# Editing a nanobody against a Rap1a immunity protein domain

The starting design was a 118-residue nanobody (VHH) aimed at a Rap1a immunity protein domain-containing protein from Sphingomonadaceae. All structures and outcomes described here were computed, and none was measured in a laboratory.

Target sequence: MHIVRPGTFTMPACLALAIATASPAAAQPRYETVAQFYRMCVDEAAKKVNGRCEAYLAGAAETLSAFGNGGNASGICGRGVQSGELSRIFLTWAPNNRHAANLPRLAGATMALRQRFPCRPAT

Starting nanobody: QVQLVESGGGLVQPGGSLRLSCAASGFTFSSYDMNWYRQVPGQGLEWVTSIFKDGSTNYADSVKGRFTVSRDNPKSTVSLQMNSLKPEDTGVYYCMAYDGSFDGPSHWGQGTQVTVSS

The two are predicted to dock like this:
Amino acid sequence: MHIVRPGTFTMPACLALAIATASPAAAQPRYETVAQFYRMCVDEAAKKVNGRCEAYLAGAAETLSAFGNGGNASGICGRGVQSGELSRIFLTWAPNNRHAANLPRLAGATMALRQRFPCRPAT
Amino acid sequence: QVQLVESGGGLVQPGGSLRLSCAASGFTFSSYDMNWYRQVPGQGLEWVTSIFKDGSTNYADSVKGRFTVSRDNPKSTVSLQMNSLKPEDTGVYYCMAYDGSFDGPSHWGQGTQVTVSS
Repeated sequence: MHIVRPGTFTMPACLALAIATASPAAAQPRYETVAQFYRMCVDEAAKKVNGRCEAYLAGAAETLSAFGNGGNASGICGRGVQSGELSRIFLTWAPNNRHAANLPRLAGATMALRQRFPCRPAT
Repeated sequence: QVQLVESGGGLVQPGGSLRLSCAASGFTFSSYDMNWYRQVPGQGLEWVTSIFKDGSTNYADSVKGRFTVSRDNPKSTVSLQMNSLKPEDTGVYYCMAYDGSFDGPSHWGQGTQVTVSS
């Protein structure tokens, strides 16, 4: 009567050296860029579909409105979120601000919305 | 110190024209997008037009074809030519400079009154 120990199949240490391949020179953006977001927004406008573009911009506008209403001049003021309007604002802004193309999409959305819906500081 | 000063407002009859000017100082003018907004008493601020660093322009639908924005970087000025003026164009017109930064300030003038009335 032999109790057979389960065979130890030691997989050779398949310790992937993936950690060693991470280098600063190979870093890619860890965020969707203004240029990538612009392309997605253009594709949605051409297809006339309900938009991830408008929904993303609506979330950004809601957040920025909260800051503007709290007195932060870096927020936005004066308008609520309207369906369709925000995507048109971004689609007009982005081609005219190509210097922002590689920034995170939230930075571009913020710049576009602040330009259209600024908070005028008290005099 | 940053300063924006609007001028050229006044009283004009419907169908008339005005030219607004905004003189800027205290910052690198060519690095800023320049904007015009207007405000009717008791109402919110309305965007009118923008002229970007590269000279490209955009207009609100309500003024497109009637208004022309231009900039003169050597003179640090932005101008708004307003033609075919209507009573709904009445308001205080503000010039604003914005460098497009995520958290940077916007710089505002004190405004110039435009009144379109018989």

Residues are numbered sequentially along each chain, without an antibody numbering scheme.

The nanobody lay against a largely helical surface and an adjoining loop. In CDR3, Tyr98 rested on target Met111 and Arg114, and Phe102 on target Ala107 and Thr110. Tyr98 and the backbones of Ser101, Phe102 and Gly104 also hydrogen-bonded to Arg114. From CDR1, Asn35 hydrogen-bonded to target Gln115. In CDR2, Phe52, Ser56 and Asn58 met the target around Thr92 and Asn96. Framework residues Tyr37, Trp47, Tyr94 and Trp108 covered the target from Gln115 to Pro121.

Each round edited the best design so far, called the reference, and was judged against it.

## Round 1: S50A

S50A, in CDR2, was predicted to diminish binding. Ser50 had only grazed target Gln115, yet with alanine the nanobody could not be placed with confidence. The hydroxyl may have suited this polar spot, though so faint a contact explains little. The starting design remained the reference.

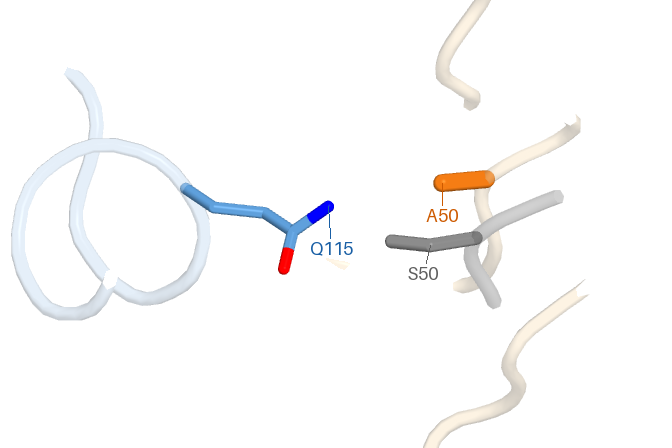
S50A near target Gln115, with the old side chain in gray, the new one in orange and target residues in blue. In every panel, a dashed line is a polar contact in that particular model; the text follows the consensus of the predictions, so the two can differ.

## Round 2: G104Q

The CDR3 edit G104Q gave a poorer predicted binder and was dropped. The backbone of Gly104 had hydrogen-bonded to target Arg114, whereas the variant had no reliable pose. Glycine permits backbone angles that other residues resist, so glutamine may have disturbed the loop's shape.

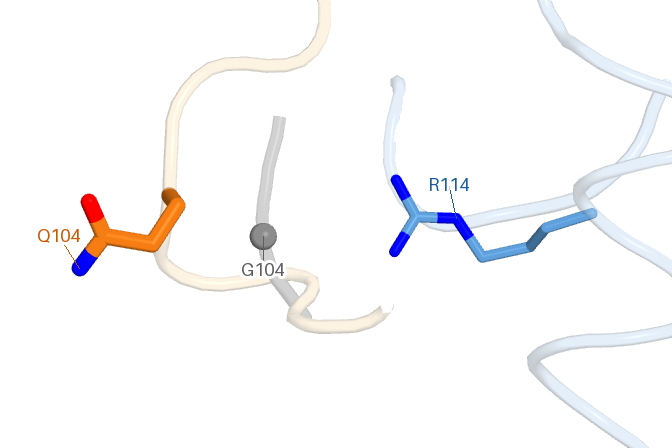
G104Q laid onto the earlier design's pose, beside target Arg114.

## Round 3: F52T

F52T, in CDR2, was superior by the score and became the reference. The phenylalanine ring had leaned on target Asn96, Asn97 and Gln115, while threonine merely brushed Asn96. Lost contact does not itself explain a gain, but a small polar residue plausibly suited these amide side chains better than a bulky hydrophobic ring.

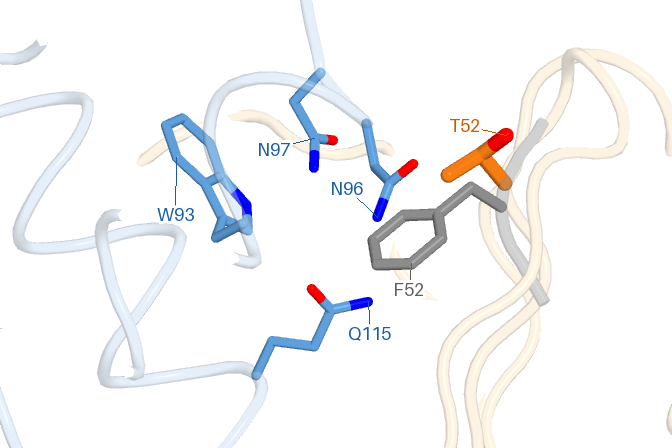
F52T with target Trp93, Asn96, Asn97 and Gln115.

## Round 4: G104Y

G104Y was expected to hurt considerably, and the reference stood. Where glycine had offered its backbone to target Arg114, tyrosine left the docking uncertain. Together with the glutamine result, this suggested that the loop needed glycine's flexibility or small size.

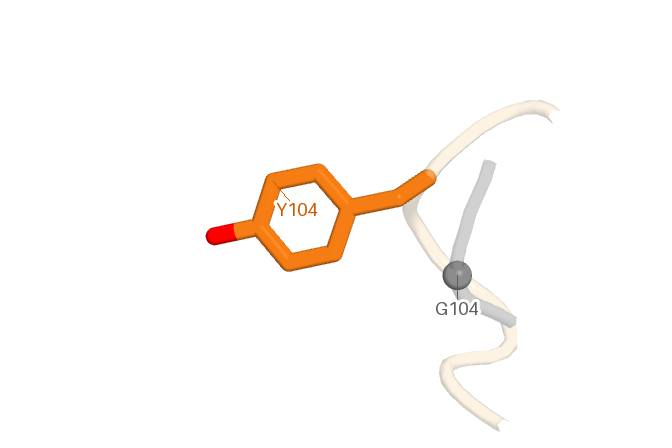
G104Y laid onto the earlier design's pose, with no target residue close enough to be drawn.

## Round 5: N58T

With N58T in CDR2, the nanobody became a better predicted binder, and the edit was carried forward alongside Thr52. Both asparagine and threonine sat against target Thr92, so the contacts did not account for the difference. Threonine's methyl group may have fitted more snugly, or its branched side chain may have steadied the nanobody's strand.

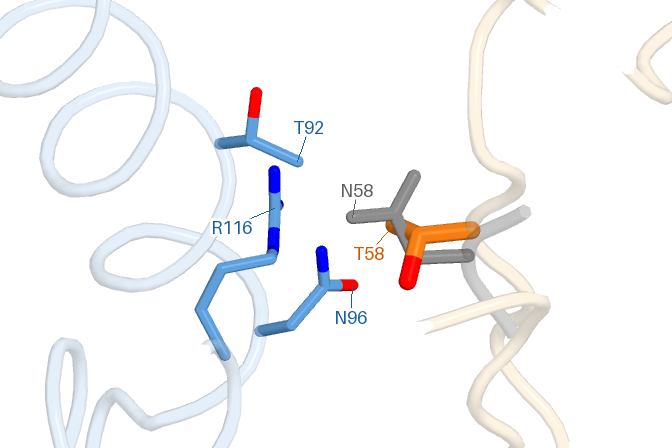
N58T with target Thr92, Asn96 and Arg116.

## Round 6: D103E

Lengthening a CDR3 acid through D103E proved inferior by the score. In the reference, Asp103 lay at the fringe of target Ser74 and Arg114, and glutamate kept only the faint Arg114 contact. Binder Thr52 settled against Asn96 and Tyr98 against Gln115, but the backbone of Ser101 lost its hydrogen bond to Arg114. The charge was unchanged, so the extra length may have shifted the loop. Aspartate stayed.

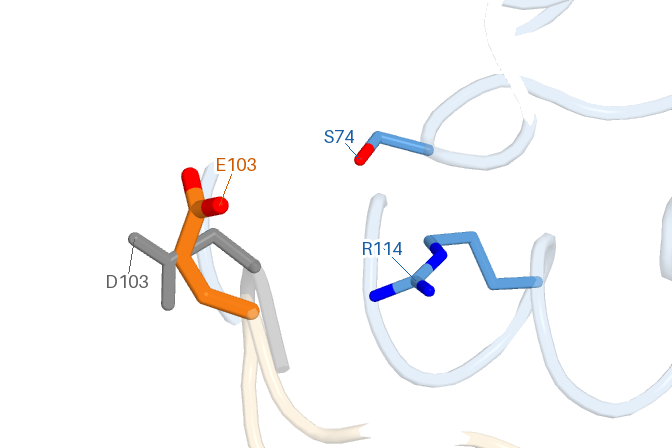
D103E with target Ser74 and Arg114.

## Round 7: D33G and S56F

Pairing D33G in CDR1 with S56F in CDR2 left predicted binding about the same. Asp33 had lightly touched target Asn97 and Gln115, and glycine made no lasting contact. Phe56 lay against target Asn96, which serine had only skimmed in the reference. The edits may have offset each other, or both may have mattered little. Neither was kept.

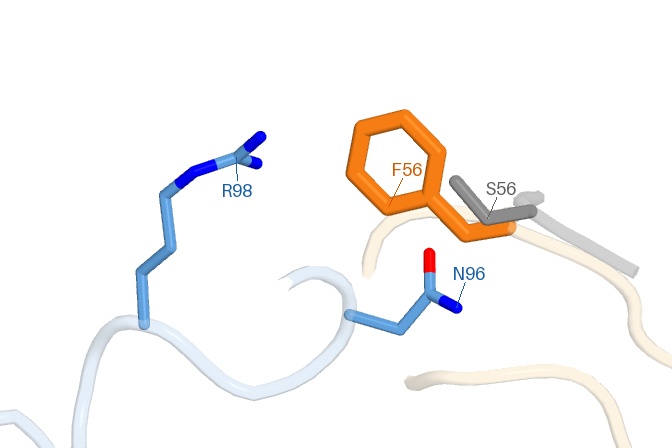
S56F with target Asn96 and Arg98.

## Round 8: S50M

S50M was predicted to diminish binding sharply and was discarded. Serine's marginal contact with target Gln115 gave way to a complex with no dependable arrangement. Since both the smaller alanine and the larger methionine fared worse, this position probably favored a side chain that was compact as well as polar.

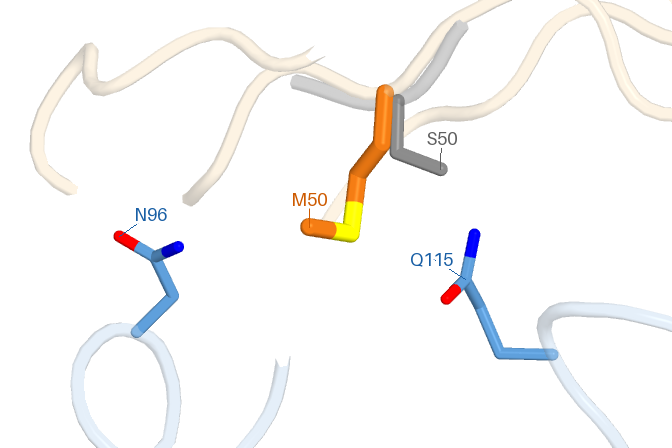
S50M with target Asn96 and Gln115.

## Round 9: S101T and F102T

Together, the CDR3 edits S101T and F102T made a far poorer predicted binder, so the reference held. Both original backbones had hydrogen-bonded to target Arg114, and the Phe102 ring had covered Ala107, Thr110 and Met111. No trustworthy pose emerged for the variant. Removing the ring from this fairly nonpolar patch was a plausible cause, as was crowding the loop with branched residues, but the edits were not tested separately.

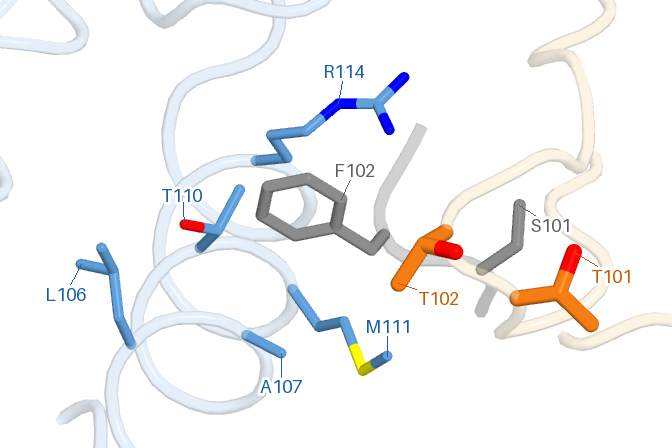
S101T and F102T laid onto the earlier design's pose, with target Leu106, Ala107, Thr110, Met111 and Arg114.

## Round 10: T58E and Y98S

T58E in CDR2 combined with Y98S in CDR3 was expected to hurt badly. Thr58 had rested on target Thr92 and Tyr98 on target Arg114, and without them the nanobody's position was unresolved. One edit put a charge into a packing contact, and the other removed a ring that could lie along an arginine. Either might have been responsible, and both were set aside.

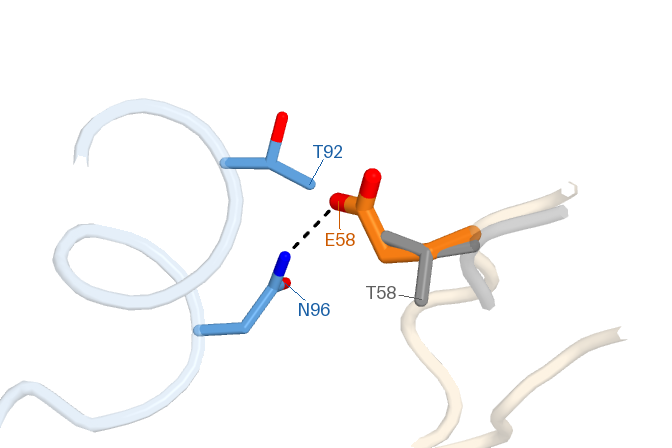
T58E with target Thr92 and Asn96.

## Round 11: F102Y

F102Y was predicted to boost binding, and this variant took over as the reference. Like phenylalanine, tyrosine covered target Ala107, Thr110 and Met111 while its backbone hydrogen-bonded to Arg114. The patch evidently accepted either ring, but the unchanged contacts left the hydroxyl's advantage unexplained.

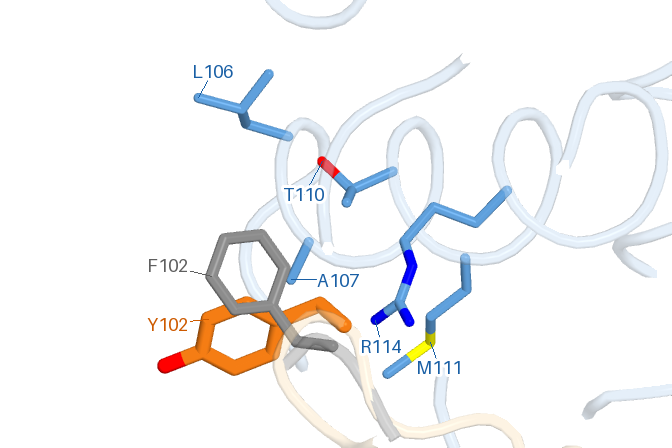
F102Y with target Leu106, Ala107, Thr110, Met111 and Arg114.

## Round 12: M96Y

At the base of CDR3, M96Y was far inferior by the score and went no further. Met96 had nestled against target Pro118, whereas the tyrosine variant could not be docked convincingly. Methionine can bend to fit a tight space, and a broad, rigid ring may have lacked room there.

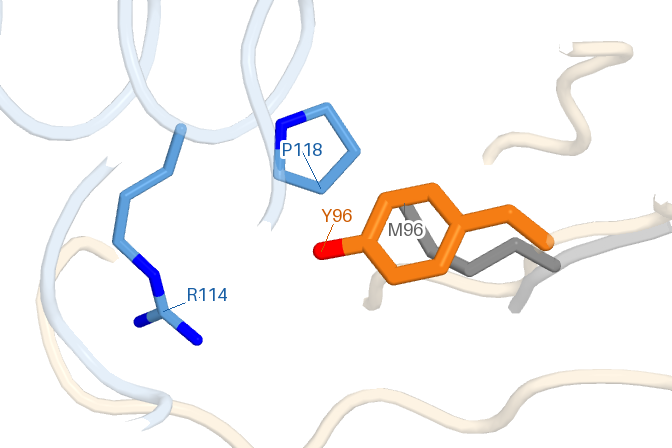
M96Y with target Arg114 and Pro118.

## Round 13: G100N and Y102F

The CDR3 pair G100N and Y102F yielded a better predicted binder, which became the reference. Gly100 had scarcely reached target Met111. Asn100 hydrogen-bonded to target Trp93 and Asn97, lay against Asn97, and bonded through its backbone to His99. The restored Phe102 kept the contacts with Ala107, Thr110 and Arg114, though not Met111.

Elsewhere, binder Asp33 gained a hydrogen bond to Gln115, Gln43 gained one to Arg79, and Thr52 closed on Asn96. The backbones of Ser101 and Gly104 let go of Arg114.

This design differed from the round 5 reference only by G100N and outranked it, which isolated that edit as beneficial. An amide both donates and accepts hydrogen bonds, which probably suited this polar site. Tyr102 was never tested with Asn100.

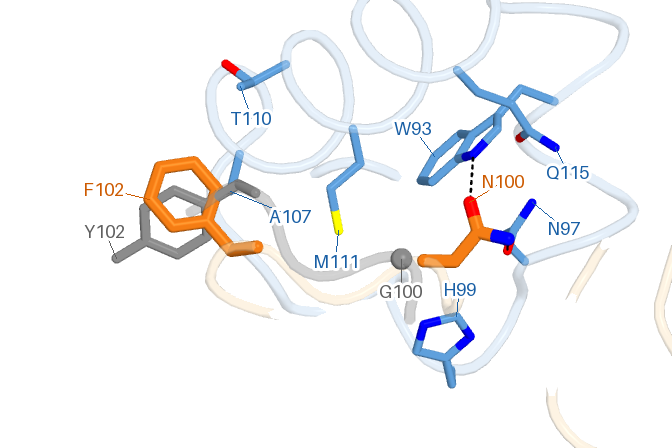
G100N and Y102F with target Trp93, Asn97, His99, Ala107, Thr110, Met111 and Gln115.

## Round 14: T52Y and S101G

T52Y and S101G together were predicted to diminish binding greatly, and neither was adopted. Tyr52 kept threonine's contact with target Asn96 and extended to Thr92. Gly101, like serine, grazed target Met111, and it also brushed Arg114. Meanwhile, the backbone of binder Asn100 lost its bond to His99. A ring at position 52 had already been disfavored, but glycine could also have loosened CDR3, so the cause remained open.

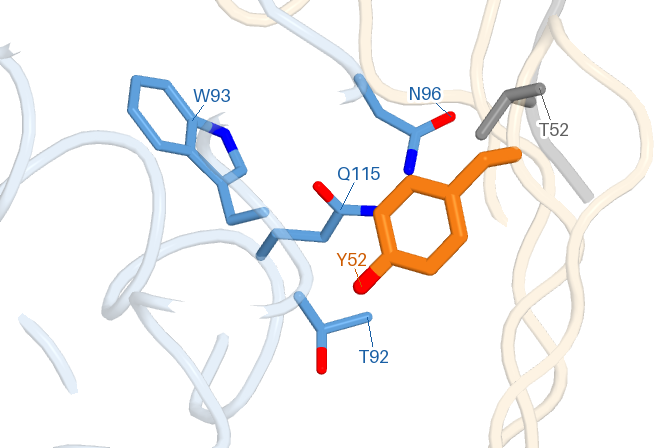
T52Y with target Thr92, Trp93, Asn96 and Gln115.

## Round 15: Y98N

On its own, Y98N was expected to hurt severely. Tyr98 had spread across target Met111, Arg114 and Gln115 and hydrogen-bonded to the Met111 backbone, while asparagine held no stable contact. Binder Asp33, Gln43 and Met96 also lost their holds on Gln115, Arg79 and Pro118, respectively. New hydrogen bonds from Ser50 to Gln115, and from the Ser101 and Gly104 backbones to Arg114, did not compensate. Tyrosine was retained, its size and reach apparently anchoring the loop.

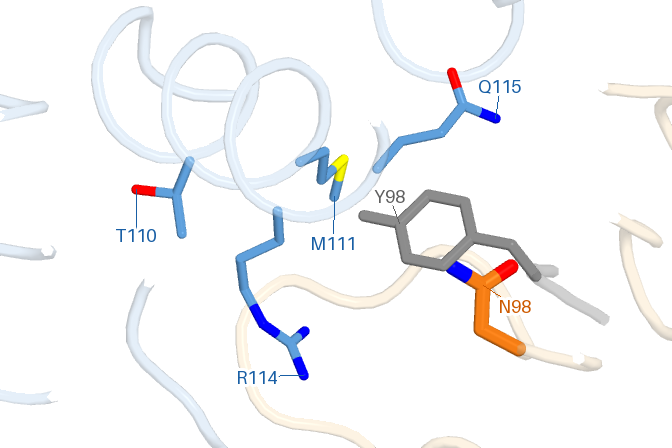
Y98N with target Thr110, Met111, Arg114 and Gln115.

## Round 16: T52N

T52N was inferior by the score, leaving the reference unchanged. Asparagine replaced threonine's packing on target Asn96 with a hydrogen bond to that residue's backbone, and binder Gly104 regained its bond to Arg114. However, Gln43 lost its bond to target Arg79, Asp61 its salt bridge with Arg88, and Asn100 its packing on Asn97. The new local bond may have come at the cost of the wider fit.

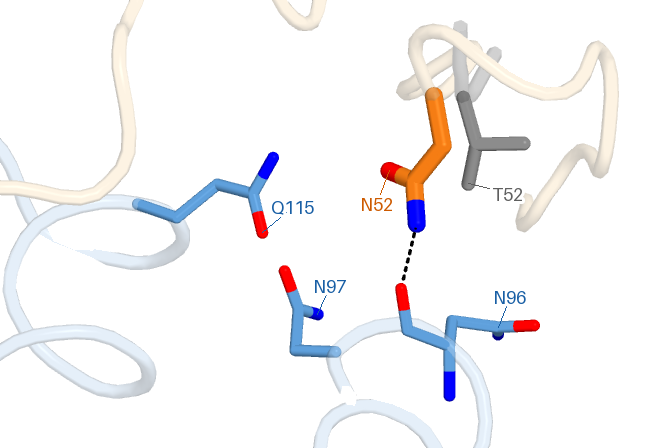
T52N with target Asn96, Asn97 and Gln115.

## The final design

The best design was the one from round 13, carrying F52T, N58T and G100N. It was a far better predicted binder than the start, with a confidently modelled interface.

Final nanobody: QVQLVESGGGLVQPGGSLRLSCAASGFTFSSYDMNWYRQVPGQGLEWVTSITKDGSTTYADSVKGRFTVSRDNPKSTVSLQMNSLKPEDTGVYYCMAYDNSFDGPSHWGQGTQVTVSS

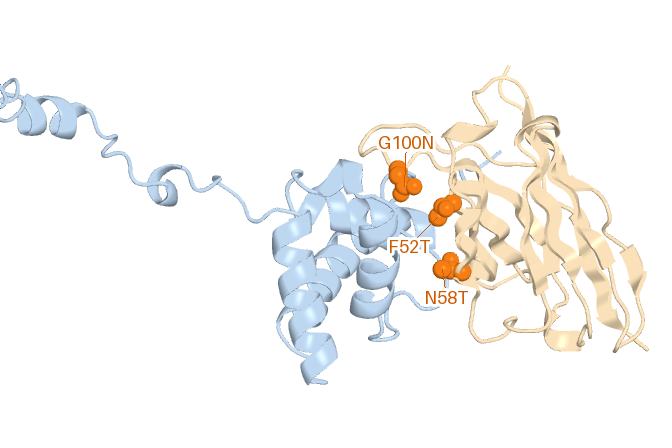
The whole final complex, with the target in pale blue, the binder in pale orange and side chains that differ from the start as orange spheres.

## What this target wants from a binder

The predictions favored a CDR3 that combined aromatic packing with well-placed polar groups. That meant tyrosine at position 98 against target Met111, Arg114 and Gln115, and an aromatic ring at 102 over Ala107 and Thr110. It also meant asparagine at 100 facing Trp93, Asn97 and His99, and flexible methionine at 96 on Pro118.

In CDR2, the predictions favored compact hydroxyl-bearing residues: serine at 50, and threonine at 52 and 58 against target Asn96 and Thr92.

The surrounding contacts were mostly untested by edits. Binder Asp33, Asn35 and Tyr37 hydrogen-bonded to target Gln115, and framework aromatics covered Arg116, Pro118, Arg120 and Pro121. Gln43 and the Leu45 backbone bonded to target Arg79, while Glu46 and Asp61 formed salt bridges with Arg79 and Arg88.

The predictions argued against replacing Gly104, lengthening Asp103, shrinking Tyr98, putting nonpolar residues at 50, or placing rings at 52 or 96. An added contact counted for little when the rest of the modelled interface suffered.